Biochemist: The target is a response regulator from Pseudoxanthomonas: MSTATMPMILVVEDDQGAREIAAMILEAEGYRVLAANGGMQALDLLSGSEQVDLIFSDINMPGGMDGIQLARRIADLAGQLPVVLTSGHSLNSFRDFPTNAAFLAKPYNRQALLGAMRQHLSA

The starting design is a 67-residue minibinder: HRTPAELADFIVRLSRRVYTDPRQAQTYINLYEDMLEVVEEMGDPALAAKFSRIANRQIAKLRRLLQ

Co-folded model of the target and the binder:
């Protein structure tokens, strides 16, 4: 992890307002941000030229790929890429939660979001 | 890094959001409240005042969804 370039976070969130607010909070902290409106767009961005250092994704997303499916695809494609999943449902409600993913409960705030980023980017 | 013009445009888009899902409301409230701090730290009082008015209006609507 280079100290000269800020990490790139891919934010995956189907709600435009939540996506833009999360991106702005992360950018204000100095992170670089890519944003996707769902799991398929997230995979398209991961195939691009920018290196992504962490994925922050909602679990409950319409459009064919939810956040758990996305995390599993990322484990297959790029096994060491950290994934933080967020949901209003408790972690205990998810059977076979992906081992490559961490969990951030909703409702979260700026402190919790930034804490999760720091925890999982400091490998 | 967002410019003041980009922030103003973003604030206008936030003012137009209509919230209908009460399950998401508390997260949006938290984020709006935290964004007030972020905008204030940028040191543009006019922009901070504009964001505060819009954020408080949106927070009031969101709190109604929680009732």
């Amino acid at each position: 992890m280079s100290t000269a370039t800020m990490p790139m976070i891919l934010v995956v969130e189907d709600d435009q307002g939540a996506r833009e607010i999360a991106a702005m909070i992360l950018e204000a902290e100095g992170y670089r941000v890519l944003a996707a409106n769902g799991g398929m767009q997230a995979l398209d961005l991961l195939s691009g030229s920018e290196q992504v250092d962490l994925i922050f994704s909602d679990i409950n997303m319409p459009g064919g790929m939810d956040g758990i499916q996305l995390a599993r695809r990322i484990a297959d494609l790029a096994g060491q890429l950290p994934v933080v999943l967020t949901s209003g449902h408790s972690l205990n409600s998810f059977r076979d939660f992906p081992t490559n993913a961490a969990f951030l409960a909703k409702p979260y705030n700026r402190q919790a979001l930034l804490g999760a980023m720091r925890q999982h980017l400091s490998a | 890094h967002r410019t003041p013009a980009e922030l103003a445009d973003f604030i206008v888009r936030l003012s137009r959001r209509v919230y209908t899902d009460p399950r998401q409301a508390q997260t949006y409230i938290n984020l709006y409240e935290d964004m007030l701090e972020v905008v204030e730290e940028m040191g543009d009082p006019a922009l901070a005042a504009k964001f505060s008015r819009i954020a408080n209006r949106q927070i009031a609507k969101l709190r109604r969804l929680l009732q």

Where do they meet?

Structural biologist: The target offers a hydrophobic helical patch, including Ile21, Met24, Ile25 and Ala28, beside a loop running from Lys106 to Asn109. Its charged residues Asp15, Glu20, Glu27 and Arg110 border the site. All structures and outcomes here are computational predictions, not assay results.

Biochemist: Each round changes the best binder so far, the parent sequence. What happens with aspartate 34 to lysine?

Structural biologist: It comes out behind in the prediction. Asp34, in the binder's second helix, rests against the target's Arg110 and hydrogen-bonds to its backbone. With lysine, no reliable bound arrangement emerges. A positive side chain that cannot accept that bond probably suits this spot poorly.

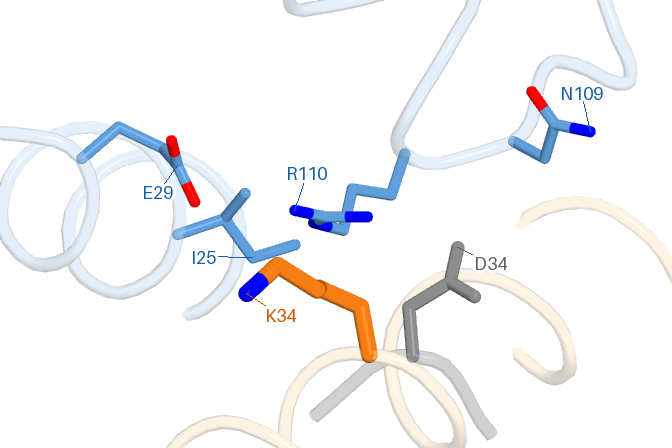
Binder aspartate 34 (gray) to lysine (orange), with target Ile25, Glu29, Asn109 and Arg110 in blue. Throughout, dashed lines are the polar contacts of just the one model drawn; some don't hold up in repeat predictions, and the text doesn't count them.

Biochemist: And threonine 27 to phenylalanine?

Structural biologist: A large predicted gain, and this becomes the parent sequence. Threonine, in the second helix, lies against the target's Pro107 and Tyr108; phenylalanine keeps both and reaches Lys106. The broad ring plausibly covers that loop better.

Elsewhere, binder Leu31 picks up target Ala18, and binder Asp34 adds target Ile25 and Asn109. Binder Leu7 and Tyr28 lose touch with target Met24 and Ala18, respectively, and binder Gln24 loses its hydrogen bond to target Lys106.

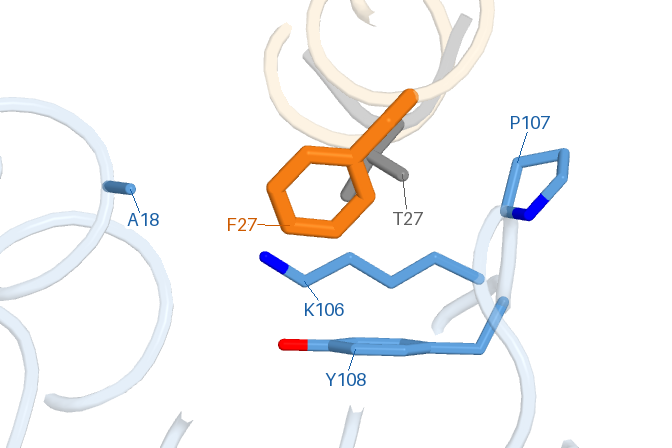
Threonine 27 to phenylalanine, with target Ala18, Lys106, Pro107 and Tyr108.

Biochemist: What about glutamine 58 to arginine?

Structural biologist: It ranks far lower. Gln58, in the binder's third helix, has no consistent contact with the target, yet arginine leaves the docking uncertain. The contacts don't explain why.

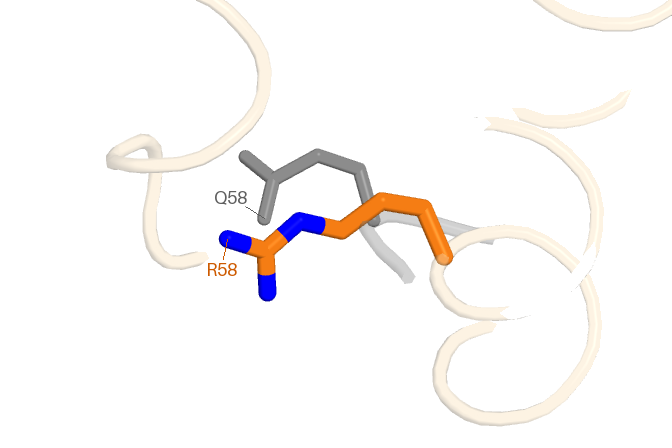
Glutamine 58 to arginine, with no target residue close enough to show.

Biochemist: Methionine 42 to lysine?

Structural biologist: The modelled interaction gets much weaker. This second-helix methionine has no steady partner, whereas lysine touches the target's Ala28 and hydrogen-bonds to its backbone. Perhaps that bond cannot repay the cost of bringing a charge beside a hydrophobic patch.

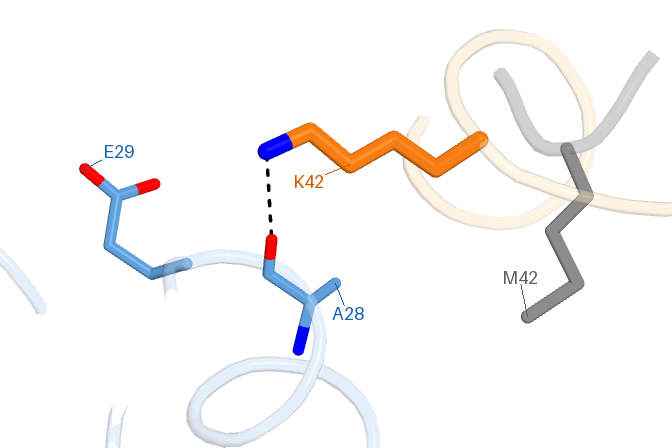
Methionine 42 to lysine, near target Ala28 and Glu29.

Biochemist: How does glutamate 37 to methionine fare?

Structural biologist: It's a predicted loss. Glu37, in the binder's second helix, forms a salt bridge with the target's Arg110. Neutral methionine only grazes that arginine, so the missing charge pair is the likely cause.

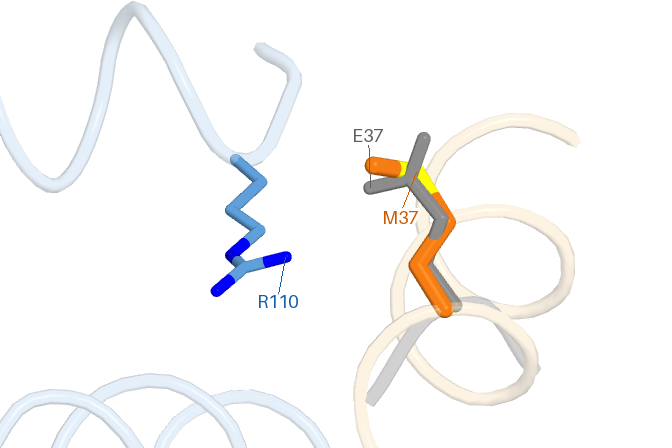
Glutamate 37 to methionine, beside target Arg110.

Biochemist: And glutamine 26 to tyrosine?

Structural biologist: It comes out far behind in the prediction. Glutamine, in the second helix, sits against the target's Pro107, which tyrosine hardly reaches. Binder Phe27 also loses that proline, and binder Asn30 loses its hydrogen bond to the backbone of target Tyr108. The extra ring seems to unsettle its neighbors along the loop.

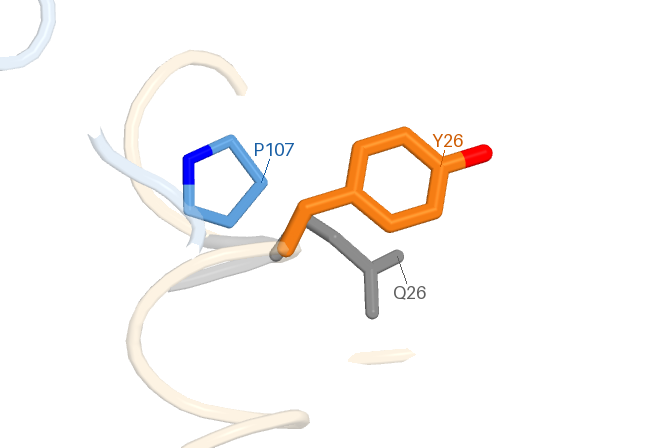
Glutamine 26 to tyrosine, beside target Pro107.

Biochemist: What does aspartate 34 to proline do?

Structural biologist: It brings a large predicted loss. Aspartate fits against the target's Ile25, Asn109 and Arg110, while the proline variant has no dependable placement. Like lysine, proline gives up the side-chain bond to the target's backbone, and it probably distorts the binder's helix too.

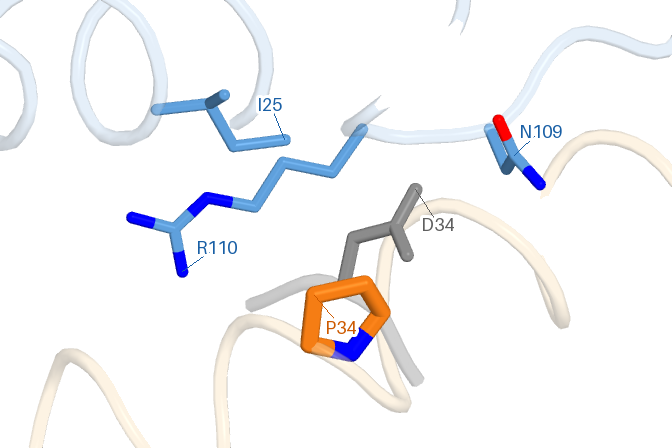
Aspartate 34 to proline, with target Ile25, Asn109 and Arg110.

Biochemist: Arginine 17 to histidine?

Structural biologist: That ranks much lower. From a binder loop, arginine makes a salt bridge to the target's Asp15. Histidine scarcely touches it and, being shorter and mostly neutral, presumably cannot replace the pairing.

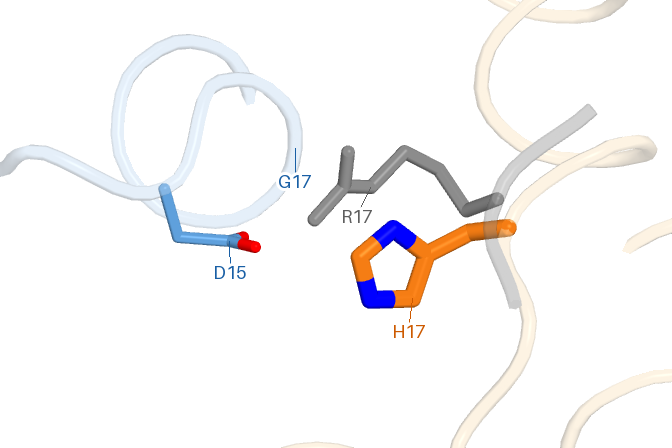
Arginine 17 to histidine, with target Asp15 and Gly17.

Biochemist: And arginine 17 to asparagine?

Structural biologist: The modelled interaction gets weaker. The bridge to target Asp15 disappears, and no stable contact replaces it. Both replacements suggest that reach and positive charge matter here, though the contacts don't say why histidine costs more.

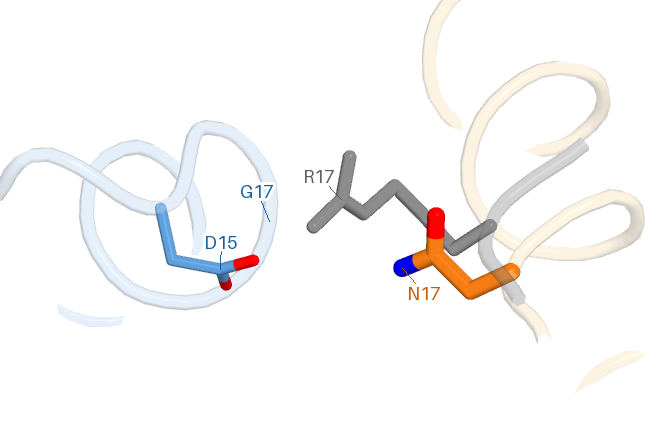
Arginine 17 to asparagine, with target Asp15 and Gly17.

Biochemist: What about glutamate 41 to methionine?

Structural biologist: It falls behind in the prediction. In the parent sequence, Glu41 lies a helical turn beyond Glu37 and also pairs with the target's Arg110. Methionine merely brushes that arginine and target Ala28, again suggesting that negative charge is useful here.

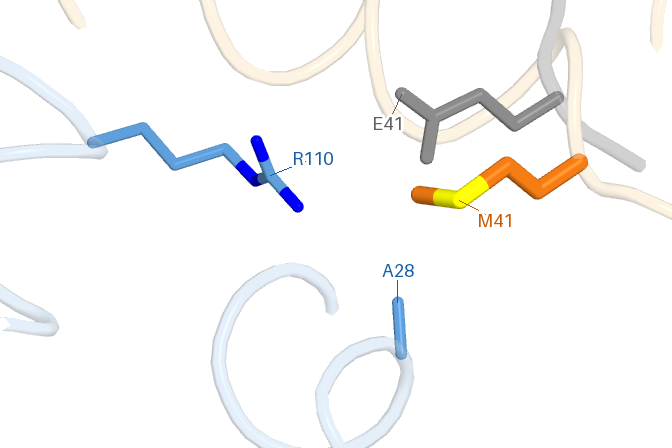
Glutamate 41 to methionine, with target Ala28 and Arg110.

Biochemist: Methionine 35 to isoleucine?

Structural biologist: The predicted loss is large. Met35, in the binder's second helix, lies on the target's Ile21 and Met24; with isoleucine, the complex cannot be modelled with confidence. Both are hydrophobic, so shape may be the issue: isoleucine branches near the backbone, while methionine is long and flexible.

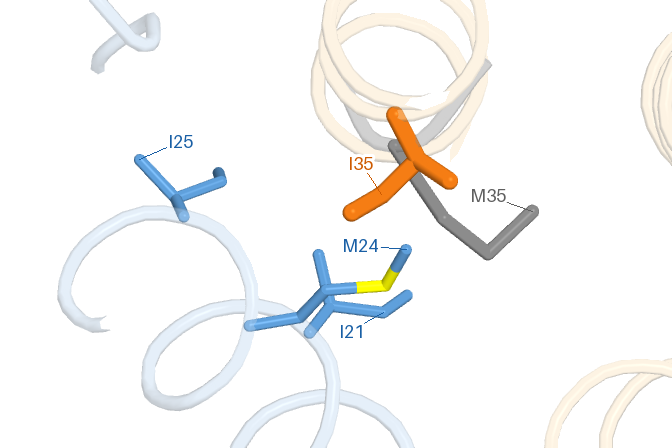
Methionine 35 to isoleucine, with target Ile21, Met24 and Ile25.

Biochemist: And valine 38 to isoleucine?

Structural biologist: It ranks lower. Either side chain, from the second helix, meets the target's Met24, Ile25, Ala28 and Arg110, and binder Asn30 even gains contact with target Asn109. The contacts offer no clear explanation, although the added bulk might crowd the fit.

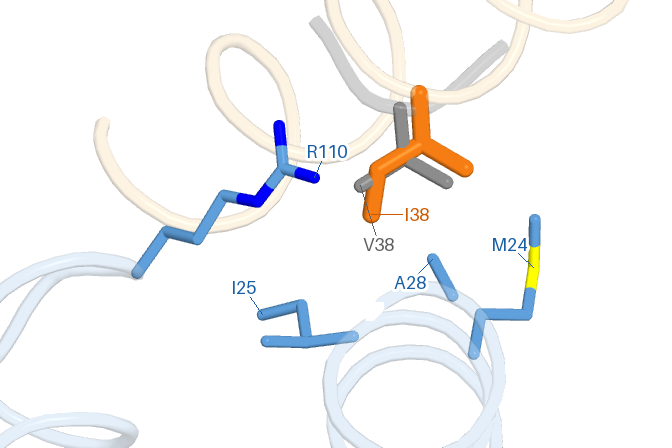
Valine 38 to isoleucine, with target Met24, Ile25, Ala28 and Arg110.

Biochemist: How about tyrosine 28 to phenylalanine?

Structural biologist: It comes out ahead in the prediction and joins Phe27 in the parent sequence. Both rings, in the second helix, rest against the target's Asp15, so the contacts alone don't account for it. Tyrosine hydrogen-bonds to that aspartate in the starting design, but no longer does once binder Phe27 is present. Removing a hydroxyl that lacks its partner may help.

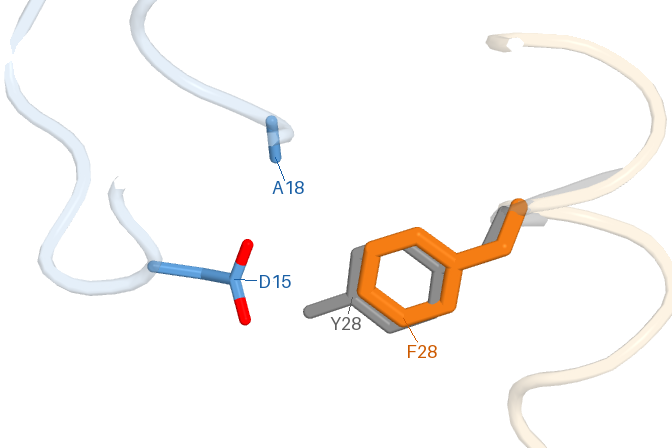
Tyrosine 28 to phenylalanine, with target Asp15 and Ala18.

Biochemist: What does glutamine 58 to arginine do in this parent sequence?

Structural biologist: Again it ranks far lower. Glutamine still has no regular target partner, and the arginine variant still finds no convincing placement. Any effect may be indirect.

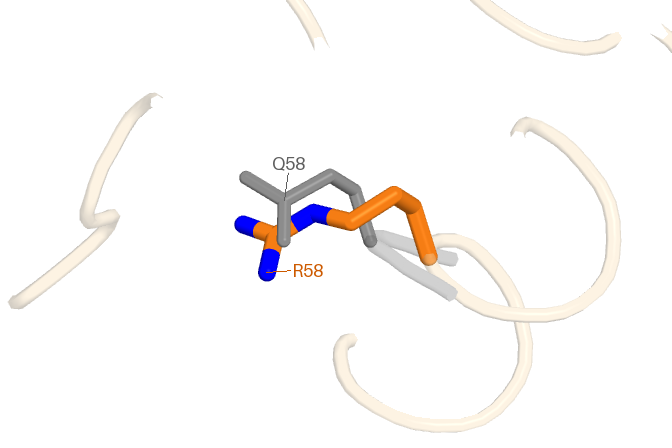
Glutamine 58 to arginine, with no target residue near enough to draw.

Biochemist: And methionine 42 to lysine on this background?

Structural biologist: A large predicted loss here too. Methionine now skims the target's Met24, while lysine settles against its Ala28, without the earlier hydrogen bond. Both rounds suggest that positive charge is unwelcome here.

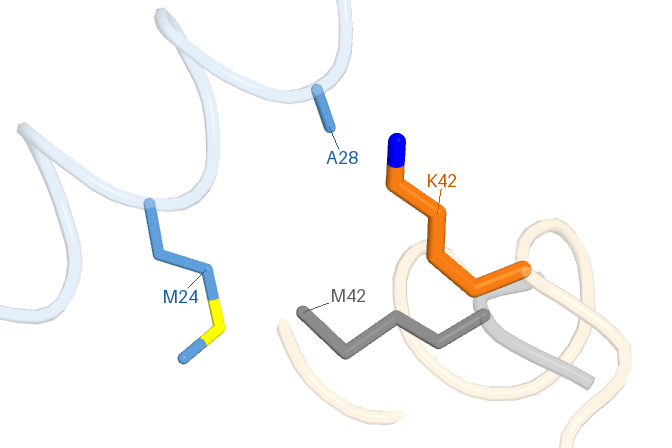
Methionine 42 to lysine, with target Met24 and Ala28.

Biochemist: Glutamate 37 to alanine?

Structural biologist: The modelled interaction weakens. The salt bridge with target Arg110 gives way to a glancing contact. Since small alanine and long methionine both fall short, charge probably matters more than size.

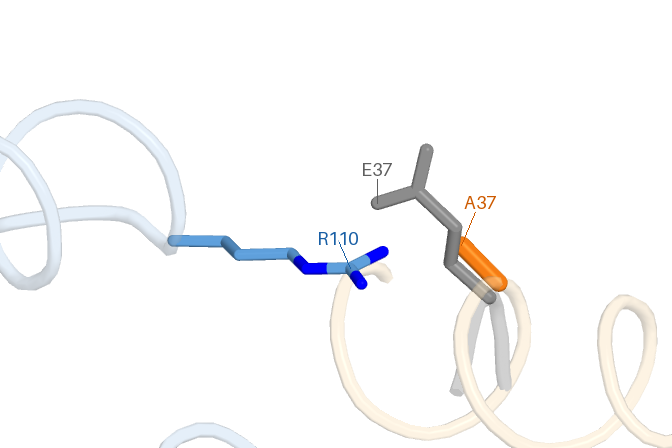
Glutamate 37 to alanine, beside target Arg110.

Biochemist: What about phenylalanine 10 to tyrosine?

Structural biologist: It lands far behind in the prediction. Phe10, in the binder's first helix, nestles against the target's Glu20, Ile21 and Met24. Tyrosine leaves the binding arrangement unresolved, possibly because its hydroxyl would be buried without a partner.

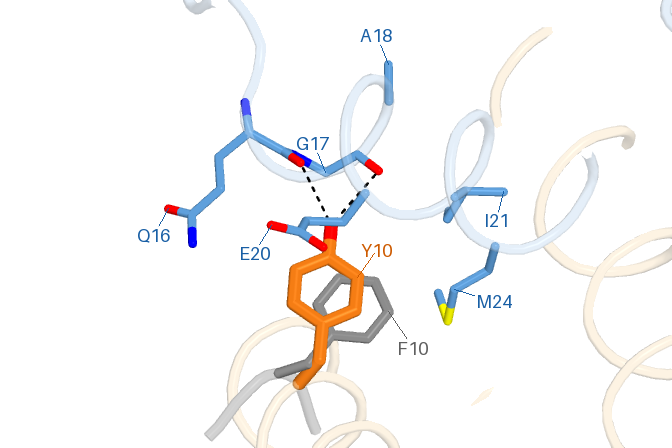
Phenylalanine 10 to tyrosine, with target residues including Glu20, Ile21 and Met24.

Biochemist: Which design is best overall?

Structural biologist: The one carrying threonine 27 to phenylalanine and tyrosine 28 to phenylalanine. It ranks far higher than the start, with a confidently predicted interface: HRTPAELADFIVRLSRRVYTDPRQAQFFINLYEDMLEVVEEMGDPALAAKFSRIANRQIAKLRRLLQ

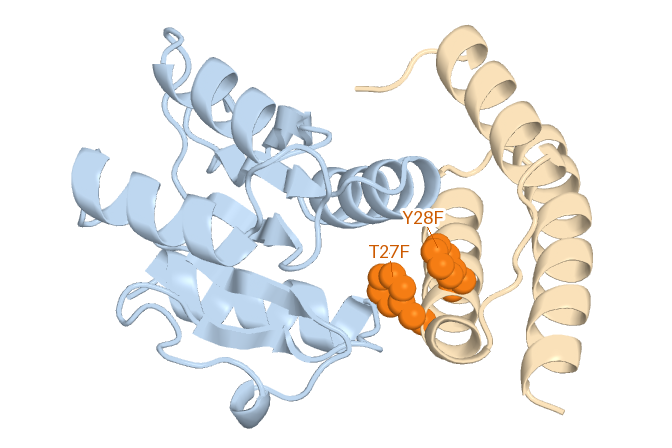
The final complex, with the target pale blue, the binder pale orange and the changed side chains as orange spheres.

Biochemist: So what does this target want from a binder?

Structural biologist: The predictions favor a closely fitted hydrophobic center. That means binder Phe10, Leu31, Met35 and Val38 over the target's helical patch, binder Phe27 against the target's Ala18 and Lys106 to Tyr108 loop, and binder Phe28 beside target Asp15.

Around it, they favor matched charges: binder Arg2, Arg13 and Arg17 opposite target Glu27, Glu20 and Asp15, respectively, and binder Glu37 and Glu41 opposite target Arg110. Binder Asn30 and Asp34 supply hydrogen bonds to the target's backbone, and binder Gln26 covers target Pro107. The case for binder Arg2, Arg13, Asn30 and Leu31 rests on contacts alone, since no round changes them.

In the binder, the predictions argue against removing the charges at 17, 37 or 41, and against tyrosine at 10 or 26, isoleucine at 35 or 38, lysine at 34 or 42, proline at 34 and arginine at 58.